The target is a DUF3562 domain-containing protein: MADRAREDEAIHGVVERLTDDLSATRSPAEVEAAVAKAHASFTGRPVREFVPVLVERKARALLSDSRAGQ

The starting binder is a nanobody, numbered sequentially along its chain: QVQLVESGGGLVQPGGSLRLSCAASGFTFSSYSMNWYRQVPGQGLEWVTSITRKGTAFYADSVKGRFTVSRDNPKSTVSLQMNSLKPEDTGVYYCMARHVYYYGDSHWGQGTQVTVSS

A model of the two together, with the target as the first chain:
Amino acid sequence: MADRAREDEAIHGVVERLTDDLSATRSPAEVEAAVAKAHASFTGRPVREFVPVLVERKARALLSDSRAGQ
Amino acid sequence: QVQLVESGGGLVQPGGSLRLSCAASGFTFSSYSMNWYRQVPGQGLEWVTSITRKGTAFYADSVKGRFTVSRDNPKSTVSLQMNSLKPEDTGVYYCMARHVYYYGDSHWGQGTQVTVSS
């Protein structure tokens, strides 16, 4: 219970950081969608401690992919 | 020492407005995103809104279009303008500061009561 609340708080932090970091090239909505997609990809992970770090890394990759339009 | 002090809560009729304020001290305010959470009676803590260091705001679906968050970094304050208030907005509203680089580095206020009732 407490671990999910802490994870959700950390995911809010990922969105906040990426939004500011990528503000020149990505909208807040694009950042939110990428983070949500990345977060969903770790749903089945039994060990959750590093999920926010992994989510941030994956979301950055999704948002940096110049092939998104293809 | 770190301190976040909420103010501006009170009793208001449905459809009314309130403006909450949160005054911060004891830490580098501009290095933190600012957040509002609320505790609804009988329910868990619910995220309401966040505002990034650069001023980009995010809102829960339940409050979009009615609430507006803002921050004043020189004054170390964050504000929440709440319009078109509904009984379901009733709760204790907490200000929270999250450090953008250090996971788990967060500071919480004591809360301010908002009651929306006829």
């Amino acid at each position: 219970m407490a671990d999910r609340a802490r994870e959700d708080e950390a995911i809010h932090g990922v969105v906040e950081r990426l939004t500011d970091d990528l503000s020149a090239t990505r909208s807040p909505a694009e950042v939110e969608a990428a983070v949500a997609k990345a977060h969903a990809s770790f749903t089945g992970r039994p060990v959750r401690e590093f999920v926010p770090v992994l989510v941030e890394r994956k979301a950055r990759a999704l948002l940096s992919d110049s092939r998104a339009g293809q | 020492q770190v301190q976040l002090v909420e103010s501006g809560g009170g009793l208001v009729q449905p459809g009314g407005s309130l403006r909450l304020s949160c005054a911060a001290s004891g830490f580098t305010f501009s290095s933190y995103s600012m957040n509002w959470y609320r505790q609804v009676p009988g329910q868990g803590l619910e995220w309401v809104t966040s505002i990034t260091r650069k001023g980009t705001a995010f809102y829960a679906d339940s409050v979009k279009g009615r609430f507006t968050v803002s921050r004043d970094n020189p004054k170390s304050t964050v504000s929440l303008q709440m319009n078109s208030l509904k009984p379901e907005d009733t709760g204790v509203y907490y200000c929270m500061a999250r450090h953008v680089y250090y996971y788990g580095d967060s500071h919480w206020g004591q809360g301010t009561q908002v009651t929306v009732s006829s």

None of these binders was made or assayed, so every structure and binding effect is a prediction.

## Step 1: Ser33Arg + Arg53Lys

The binder's Ser33, in CDR1, hydrogen-bonds to target Glu16 and rests against it, while Arg53 in CDR2 makes a backbone hydrogen bond to target Asp20. With both replaced, predicted binding is much weaker. No reliable complex emerges, and this step alone cannot separate the two substitutions.

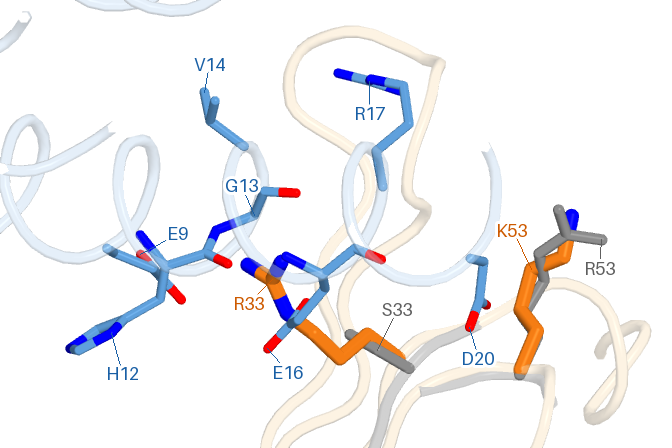
Ser33Arg + Arg53Lys laid onto the earlier pose, with old side chains in gray, new ones in orange and target residues, including Glu16 and Asp20, in blue. Here and below, any dashes link polar atoms that lie close in one sampled model; only those that persist from model to model count as bonds in the text.

## Step 2: Ser106Arg

Ser106 in CDR3 has no lasting contact with the target. Arginine leaves predicted binding about the same, so the starting design remains the template. Arg106 forms a salt bridge with target Glu9, and binder Tyr101 meets target Arg17. Losses elsewhere may offset these gains, including the hydrogen bond from binder Arg98 to the Glu9 backbone.

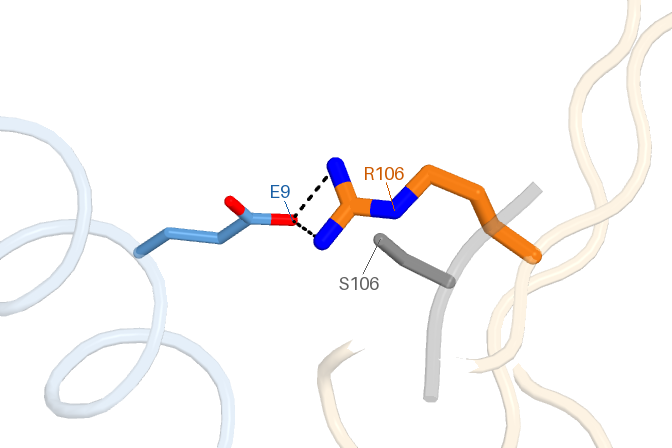
Ser106Arg beside target Glu9.

## Step 3: Ser33Asp + Arg98His + Tyr101Asp

Arg98 in CDR3 forms a salt bridge with target Glu16, the residue Ser33 also bonds to, and contacts the target's Gly13 and Glu9 backbone. Binder Tyr101 only grazes target Arg17. The triple substitution makes predicted binding far weaker, with no dependable pose. Shifting the binder toward negative charge may suit this acidic surface poorly.

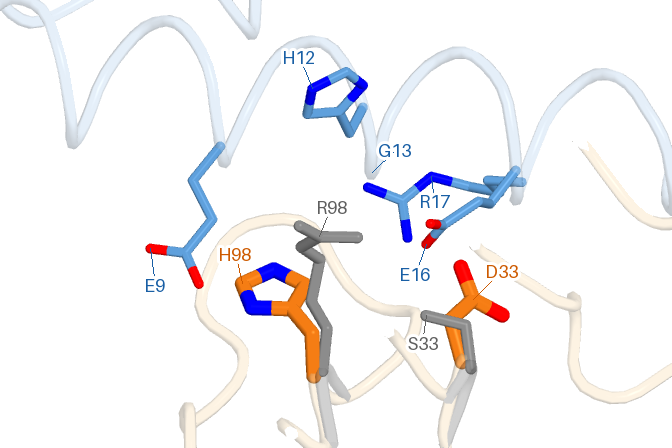
Arg98His and Ser33Asp overlaid on the earlier pose, near target Glu9, Gly13 and Glu16.

## Step 4: Arg98Gln

Here only Arg98 changes, so target Glu16's charged partner becomes a neutral amide. Predicted binding is much weaker, and the binder cannot be placed with confidence. Glutamine can still hydrogen-bond, which suggests that arginine's charge, its reach or both are what matter.

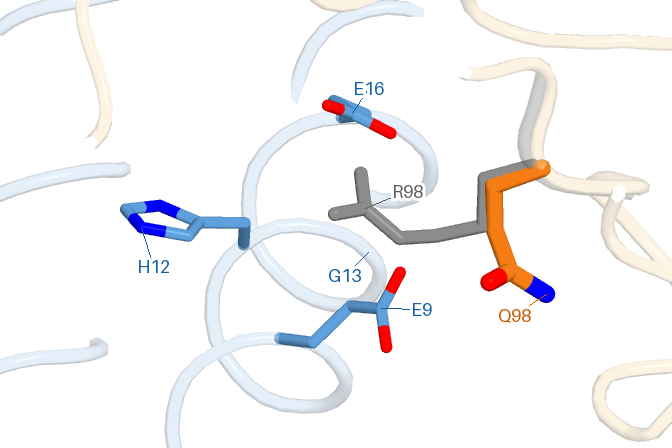
Arg98Gln on the earlier pose, with target Glu9, His12, Gly13 and Glu16.

## Step 5: Ser33Leu

Leucine replaces the small serine whose hydroxyl bonds to target Glu16. The result is far weaker predicted binding and no trustworthy structure. A bulky hydrocarbon probably crowds the glutamate while offering its carboxylate no polar partner.

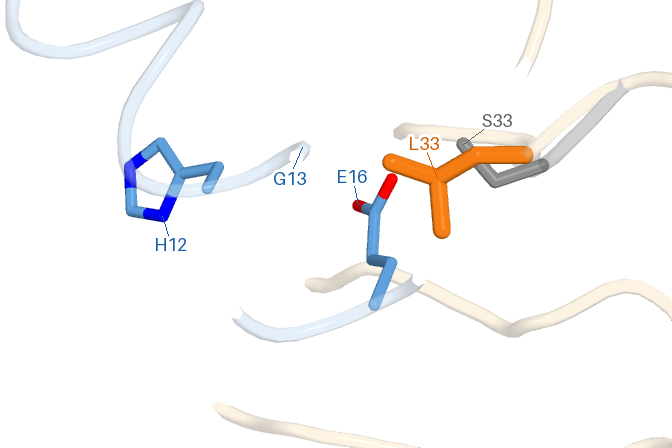
Ser33Leu placed on the earlier pose, near target His12, Gly13 and Glu16.

## Step 6: Ser33Arg

Arginine, now on its own, swaps Ser33's hydrogen bond to target Glu16 for a possible salt bridge. Predicted binding weakens sharply, leaving the pose uncertain. Opposite charge apparently cannot make up for excess size here, and this substitution is enough to account for step 1.

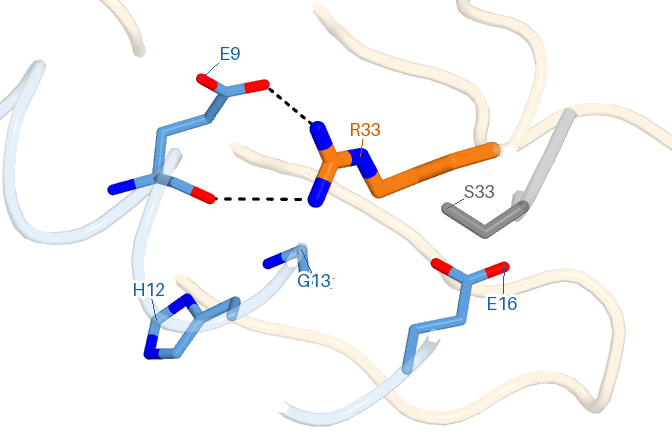
Ser33Arg with target Glu9, His12, Gly13 and Glu16.

## Step 7: Phe58Leu

Phe58 in CDR2 lies against target Val15, Thr19, Pro28 and Glu32. With leucine, predicted binding is stronger, and this variant becomes the template. Leu58 gives up those contacts and leans on target Glu16. The contacts do not explain the gain, though a smaller side chain might let the binder sit more comfortably.

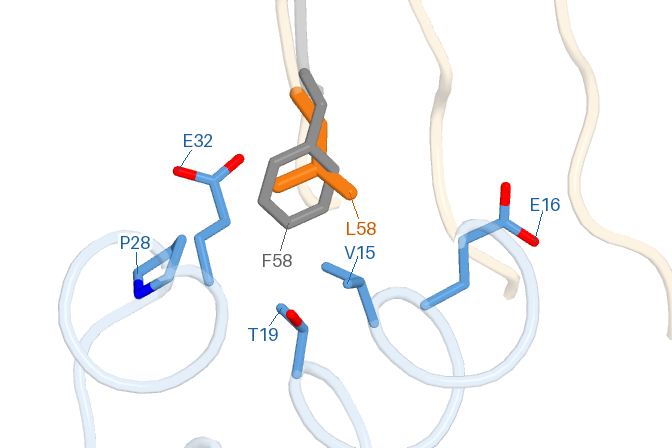
Phe58Leu among target Val15, Glu16, Thr19, Pro28 and Glu32.

## Step 8: Asn35Lys + Lys54Arg

Asn35 in CDR1 just brushes target Glu16, while Lys54 in CDR2 holds target Asp20 through packing and hydrogen bonds involving the backbone. Together the substitutions give much weaker predicted binding and no credible complex. A long lysine may not fit beside Glu16, but neither change is tested alone.

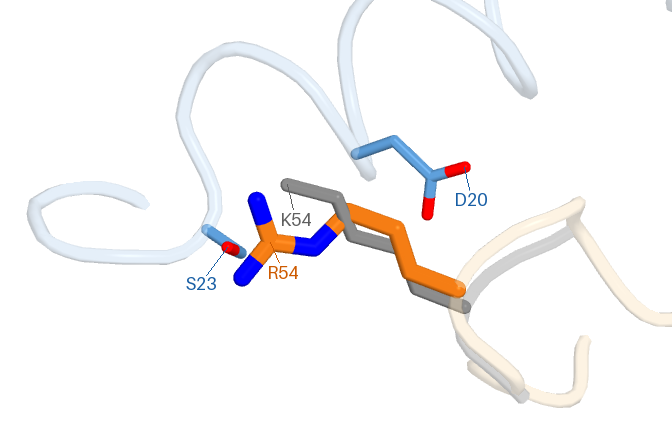
Lys54Arg near target Asp20 and Ser23.

## Step 9: Ser31Asp

Ser31 in CDR1 makes no consistent contact with the target. Predicted binding is essentially unchanged by aspartate, and the template keeps serine. Asp31 finds no partner either, so its charge probably sits too far away to matter much.

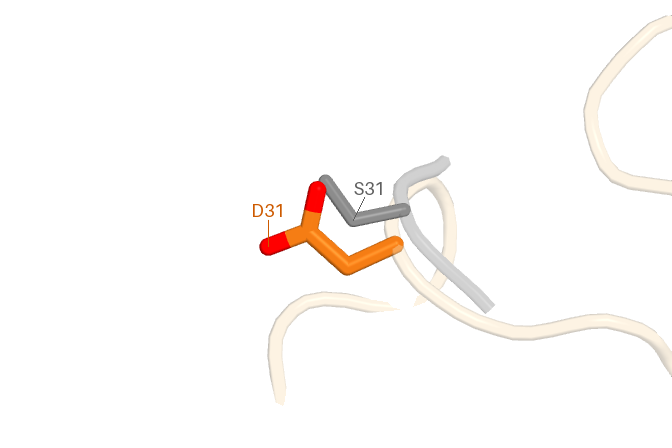
Ser31Asp, with no target residue near enough to draw.

## Step 10: Lys54His

Lys54, which sits against target Asp20 and hydrogen-bonds with it, becomes histidine. This weakens predicted binding. His54 keeps those contacts and even adds a hydrogen bond to Asp20, so the cost may lie in losing a positive charge near an acidic residue.

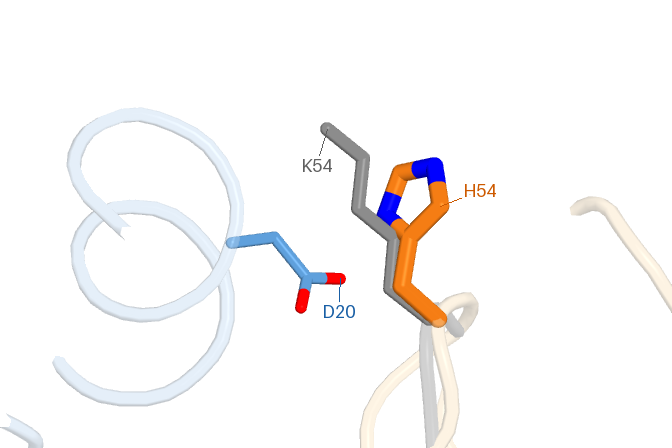
Lys54His beside target Asp20.

## Step 11: Thr52Ser + Arg53Lys + Tyr103Phe

Thr52 in CDR2 touches target Glu16 and Asp20 and, like Arg53, hydrogen-bonds to the latter. Tyr103 in CDR3 rests on target Pro52. All three swaps are conservative, yet predicted binding is far weaker and no clear pose remains. Losing threonine's methyl group could loosen the packing, although that change is not isolated.

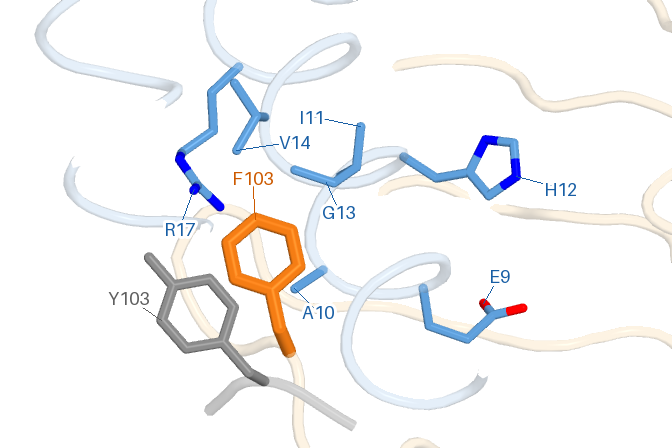
Tyr103Phe superimposed on the earlier pose, near target Ala10, Val14 and Arg17.

## Step 12: Arg53Lys

This time Arg53, with its backbone hydrogen bond to target Asp20, is the only residue replaced. Predicted binding strengthens, and Lys53 joins Leu58 in the template. The same bond persists, so the contacts offer no explanation. The losses in steps 1 and 11 probably come from the accompanying substitutions.

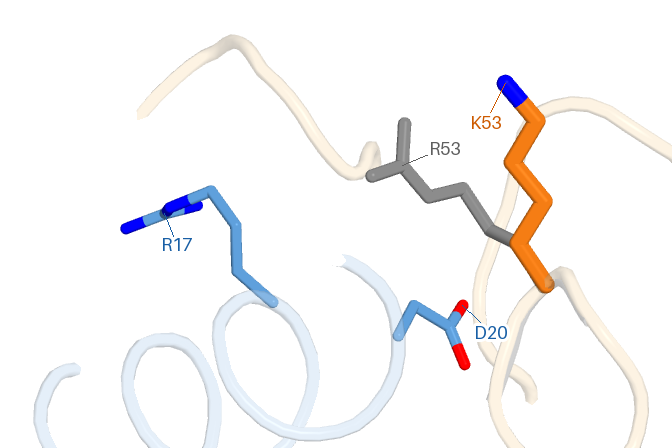
Arg53Lys with target Arg17 and Asp20.

## Step 13: Ser33Thr

Ser33 hydrogen-bonds to target Glu16, and threonine keeps a hydroxyl while adding a methyl group. Predicted binding comes out weaker. Thr33 touches Glu16 but no longer bonds to it, perhaps because branching turns the hydroxyl away.

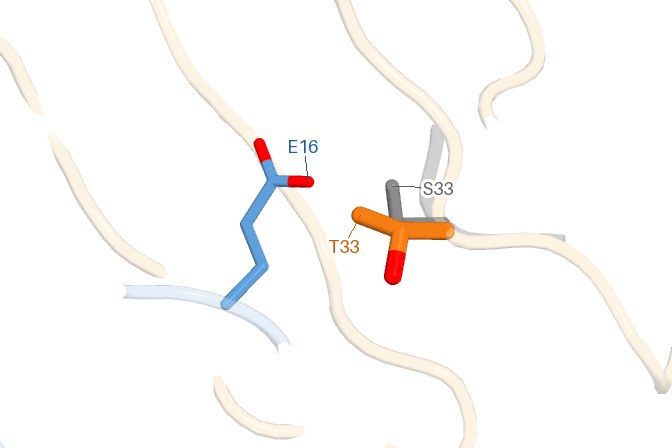
Ser33Thr next to target Glu16.

## Step 14: Leu58Met + Arg98Ser

Leu58 rests on target Glu16, while Arg98 pairs with that residue's charge and contacts target Glu9, His12 and Gly13. Replacing both leaves predicted binding much weaker, without a reliable pose. Given step 4, losing Arg98 is the likelier cause, and methionine's own effect is unknown.

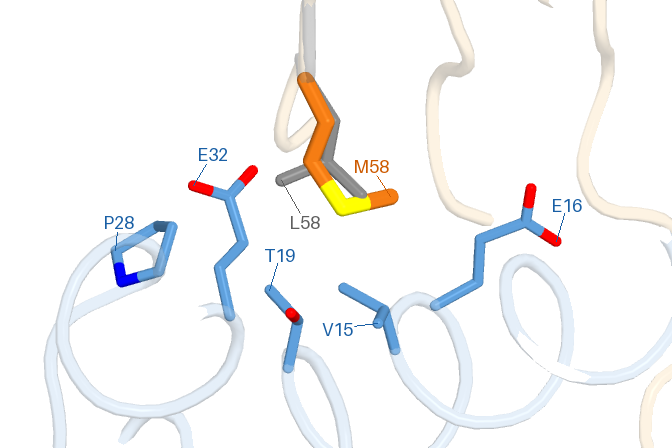
Leu58Met on the earlier pose, near target Val15, Glu16 and Thr19.

## Step 15: Ser50Leu + Tyr103Phe + Ser106Lys

Ser50 in CDR2 hydrogen-bonds to target Glu16. In CDR3, Tyr103 now touches target Ala10 and Ser106 skims target Glu9. Predicted binding is far weaker for this trio, and the complex is unresolved. Ser50Leu is a plausible cause because, like Ser33Leu, it puts a bulky nonpolar group where a hydroxyl meets Glu16.

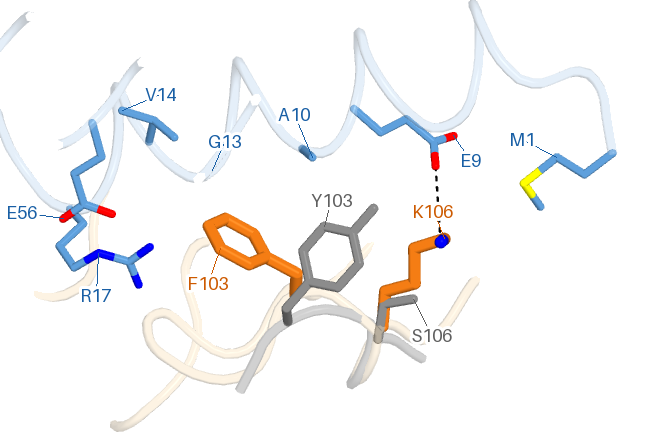
Tyr103Phe and Ser106Lys with target residues including Glu9, Ala10 and Arg17.

## Step 16: Leu58Phe

Leu58, in contact with target Glu16, reverts to phenylalanine. Weaker predicted binding follows, so leucine stays. Phe58 regains target Val15, Thr19, Pro28 and Glu32, and binder Thr56 picks up Pro28. As in step 7, touching more of the target need not mean fitting it better.

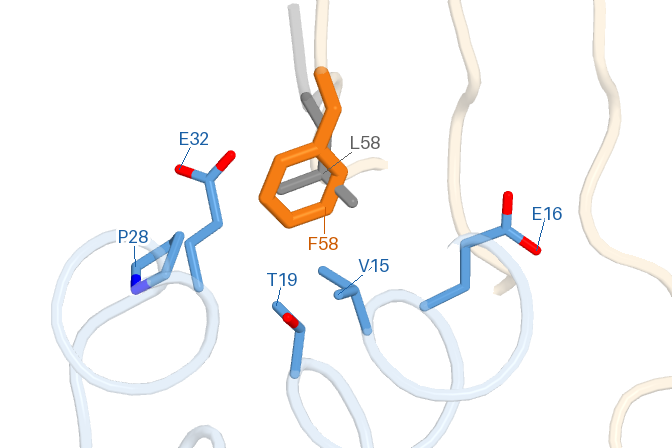
Leu58Phe among target Val15, Glu16, Thr19, Pro28 and Glu32.

## Step 17: Val100Asp + Tyr103Phe

In CDR3, Val100 lies against target Arg17 and makes a backbone hydrogen bond to it, while Tyr103 touches target Ala10. The pair gives stronger predicted binding, and both enter the template.

Asp100 forms a salt bridge with Arg17. Phe103 has no stable contact, and binder Tyr101 settles onto target Ala10, Gly13 and Val14. The new charge pair and the repacked loop may both help, but their shares cannot be separated.

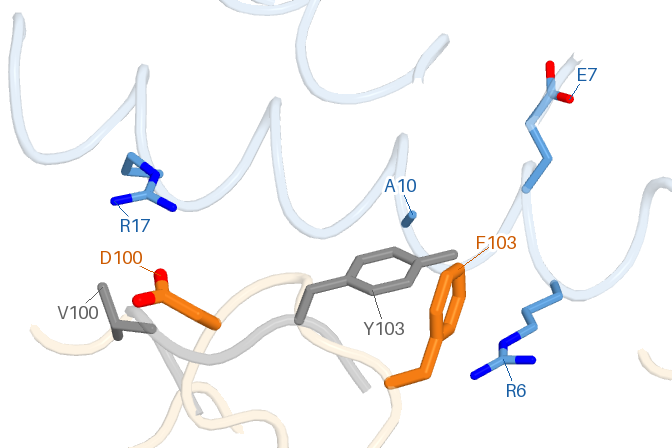
Val100Asp + Tyr103Phe near target Ala10 and Arg17, with the old binder laid onto the new pose.

## Step 18: Ser31Asp + Ser33Asp + Ser106Arg

Of these three binder serines, only Ser33 has a steady contact, its hydrogen bond to target Glu16. Predicted binding is stronger, and all three substitutions are kept.

Binder Arg106 and Arg98 both gain salt bridges to target Glu9, binder Asn35 hydrogen-bonds to Glu16, and Leu58 reaches target Val15. Asp31 stays unengaged. Asp33 touches Glu16, with its negative charge close to that residue and target Asp20, which would normally be unfavorable. The new bonds may outweigh that repulsion. Ser31Asp and Ser106Arg each change little on earlier templates, so the gain may depend on the combination or on the altered CDR3.

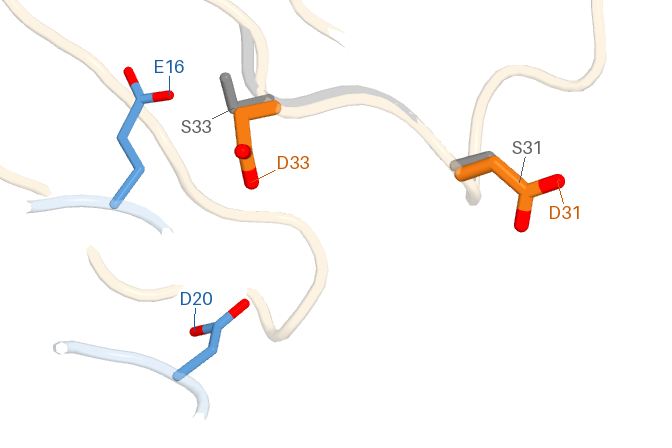
Ser33Asp and Ser31Asp, with target Glu16 and Asp20.

## What this target wants

The best design carries Ser31Asp + Ser33Asp + Arg53Lys + Phe58Leu + Val100Asp + Tyr103Phe + Ser106Arg. Its interface is modelled with confidence, and its predicted binding is far stronger than the starting nanobody's.

Final sequence: QVQLVESGGGLVQPGGSLRLSCAASGFTFSDYDMNWYRQVPGQGLEWVTSITKKGTALYADSVKGRFTVSRDNPKSTVSLQMNSLKPEDTGVYYCMARHDYYFGDRHWGQGTQVTVSS

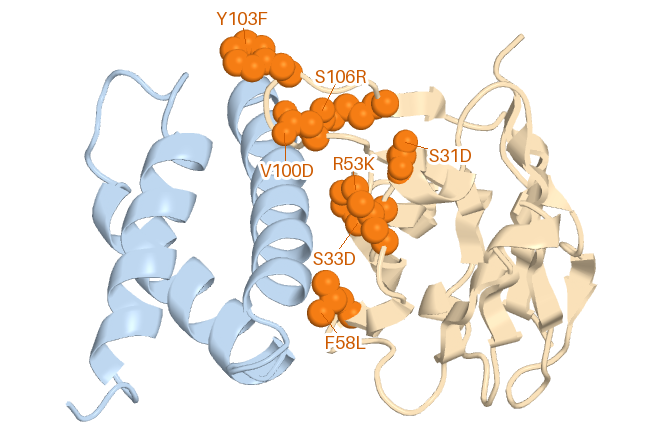
The final complex, with the target in pale blue, the binder in pale orange and side chains that differ from the start as orange spheres.

The predictions favor a binder that complements the target's helical run of Glu9, Glu16, Arg17 and Asp20. Glu16 is the hub, met by binder Arg98 and the small polar Ser50 and Asn35. Asp20 is held by binder Thr52 and the backbone at 53 and 54, where lysine is preferred to the alternatives tried. At binder position 58, leucine beats phenylalanine in both directions.

In CDR3, the favored combination pairs Asp100 with target Arg17 and Arg106 with target Glu9, although neither is shown to help alone. Binder Tyr101 and Tyr102 cover a neighboring patch that includes target Val14, Phe50, Pro52 and Val53.

The predictions argue against replacing Arg98 or crowding target Glu16. Binder position 33 does best with a short side chain, either serine or, in the final combination, aspartate. Threonine weakens predicted binding there, and leucine or arginine weakens it greatly. Changes at binder positions 35, 50 and 52 appear only in combinations that fare badly, so the cautious choice is to keep their small polar side chains.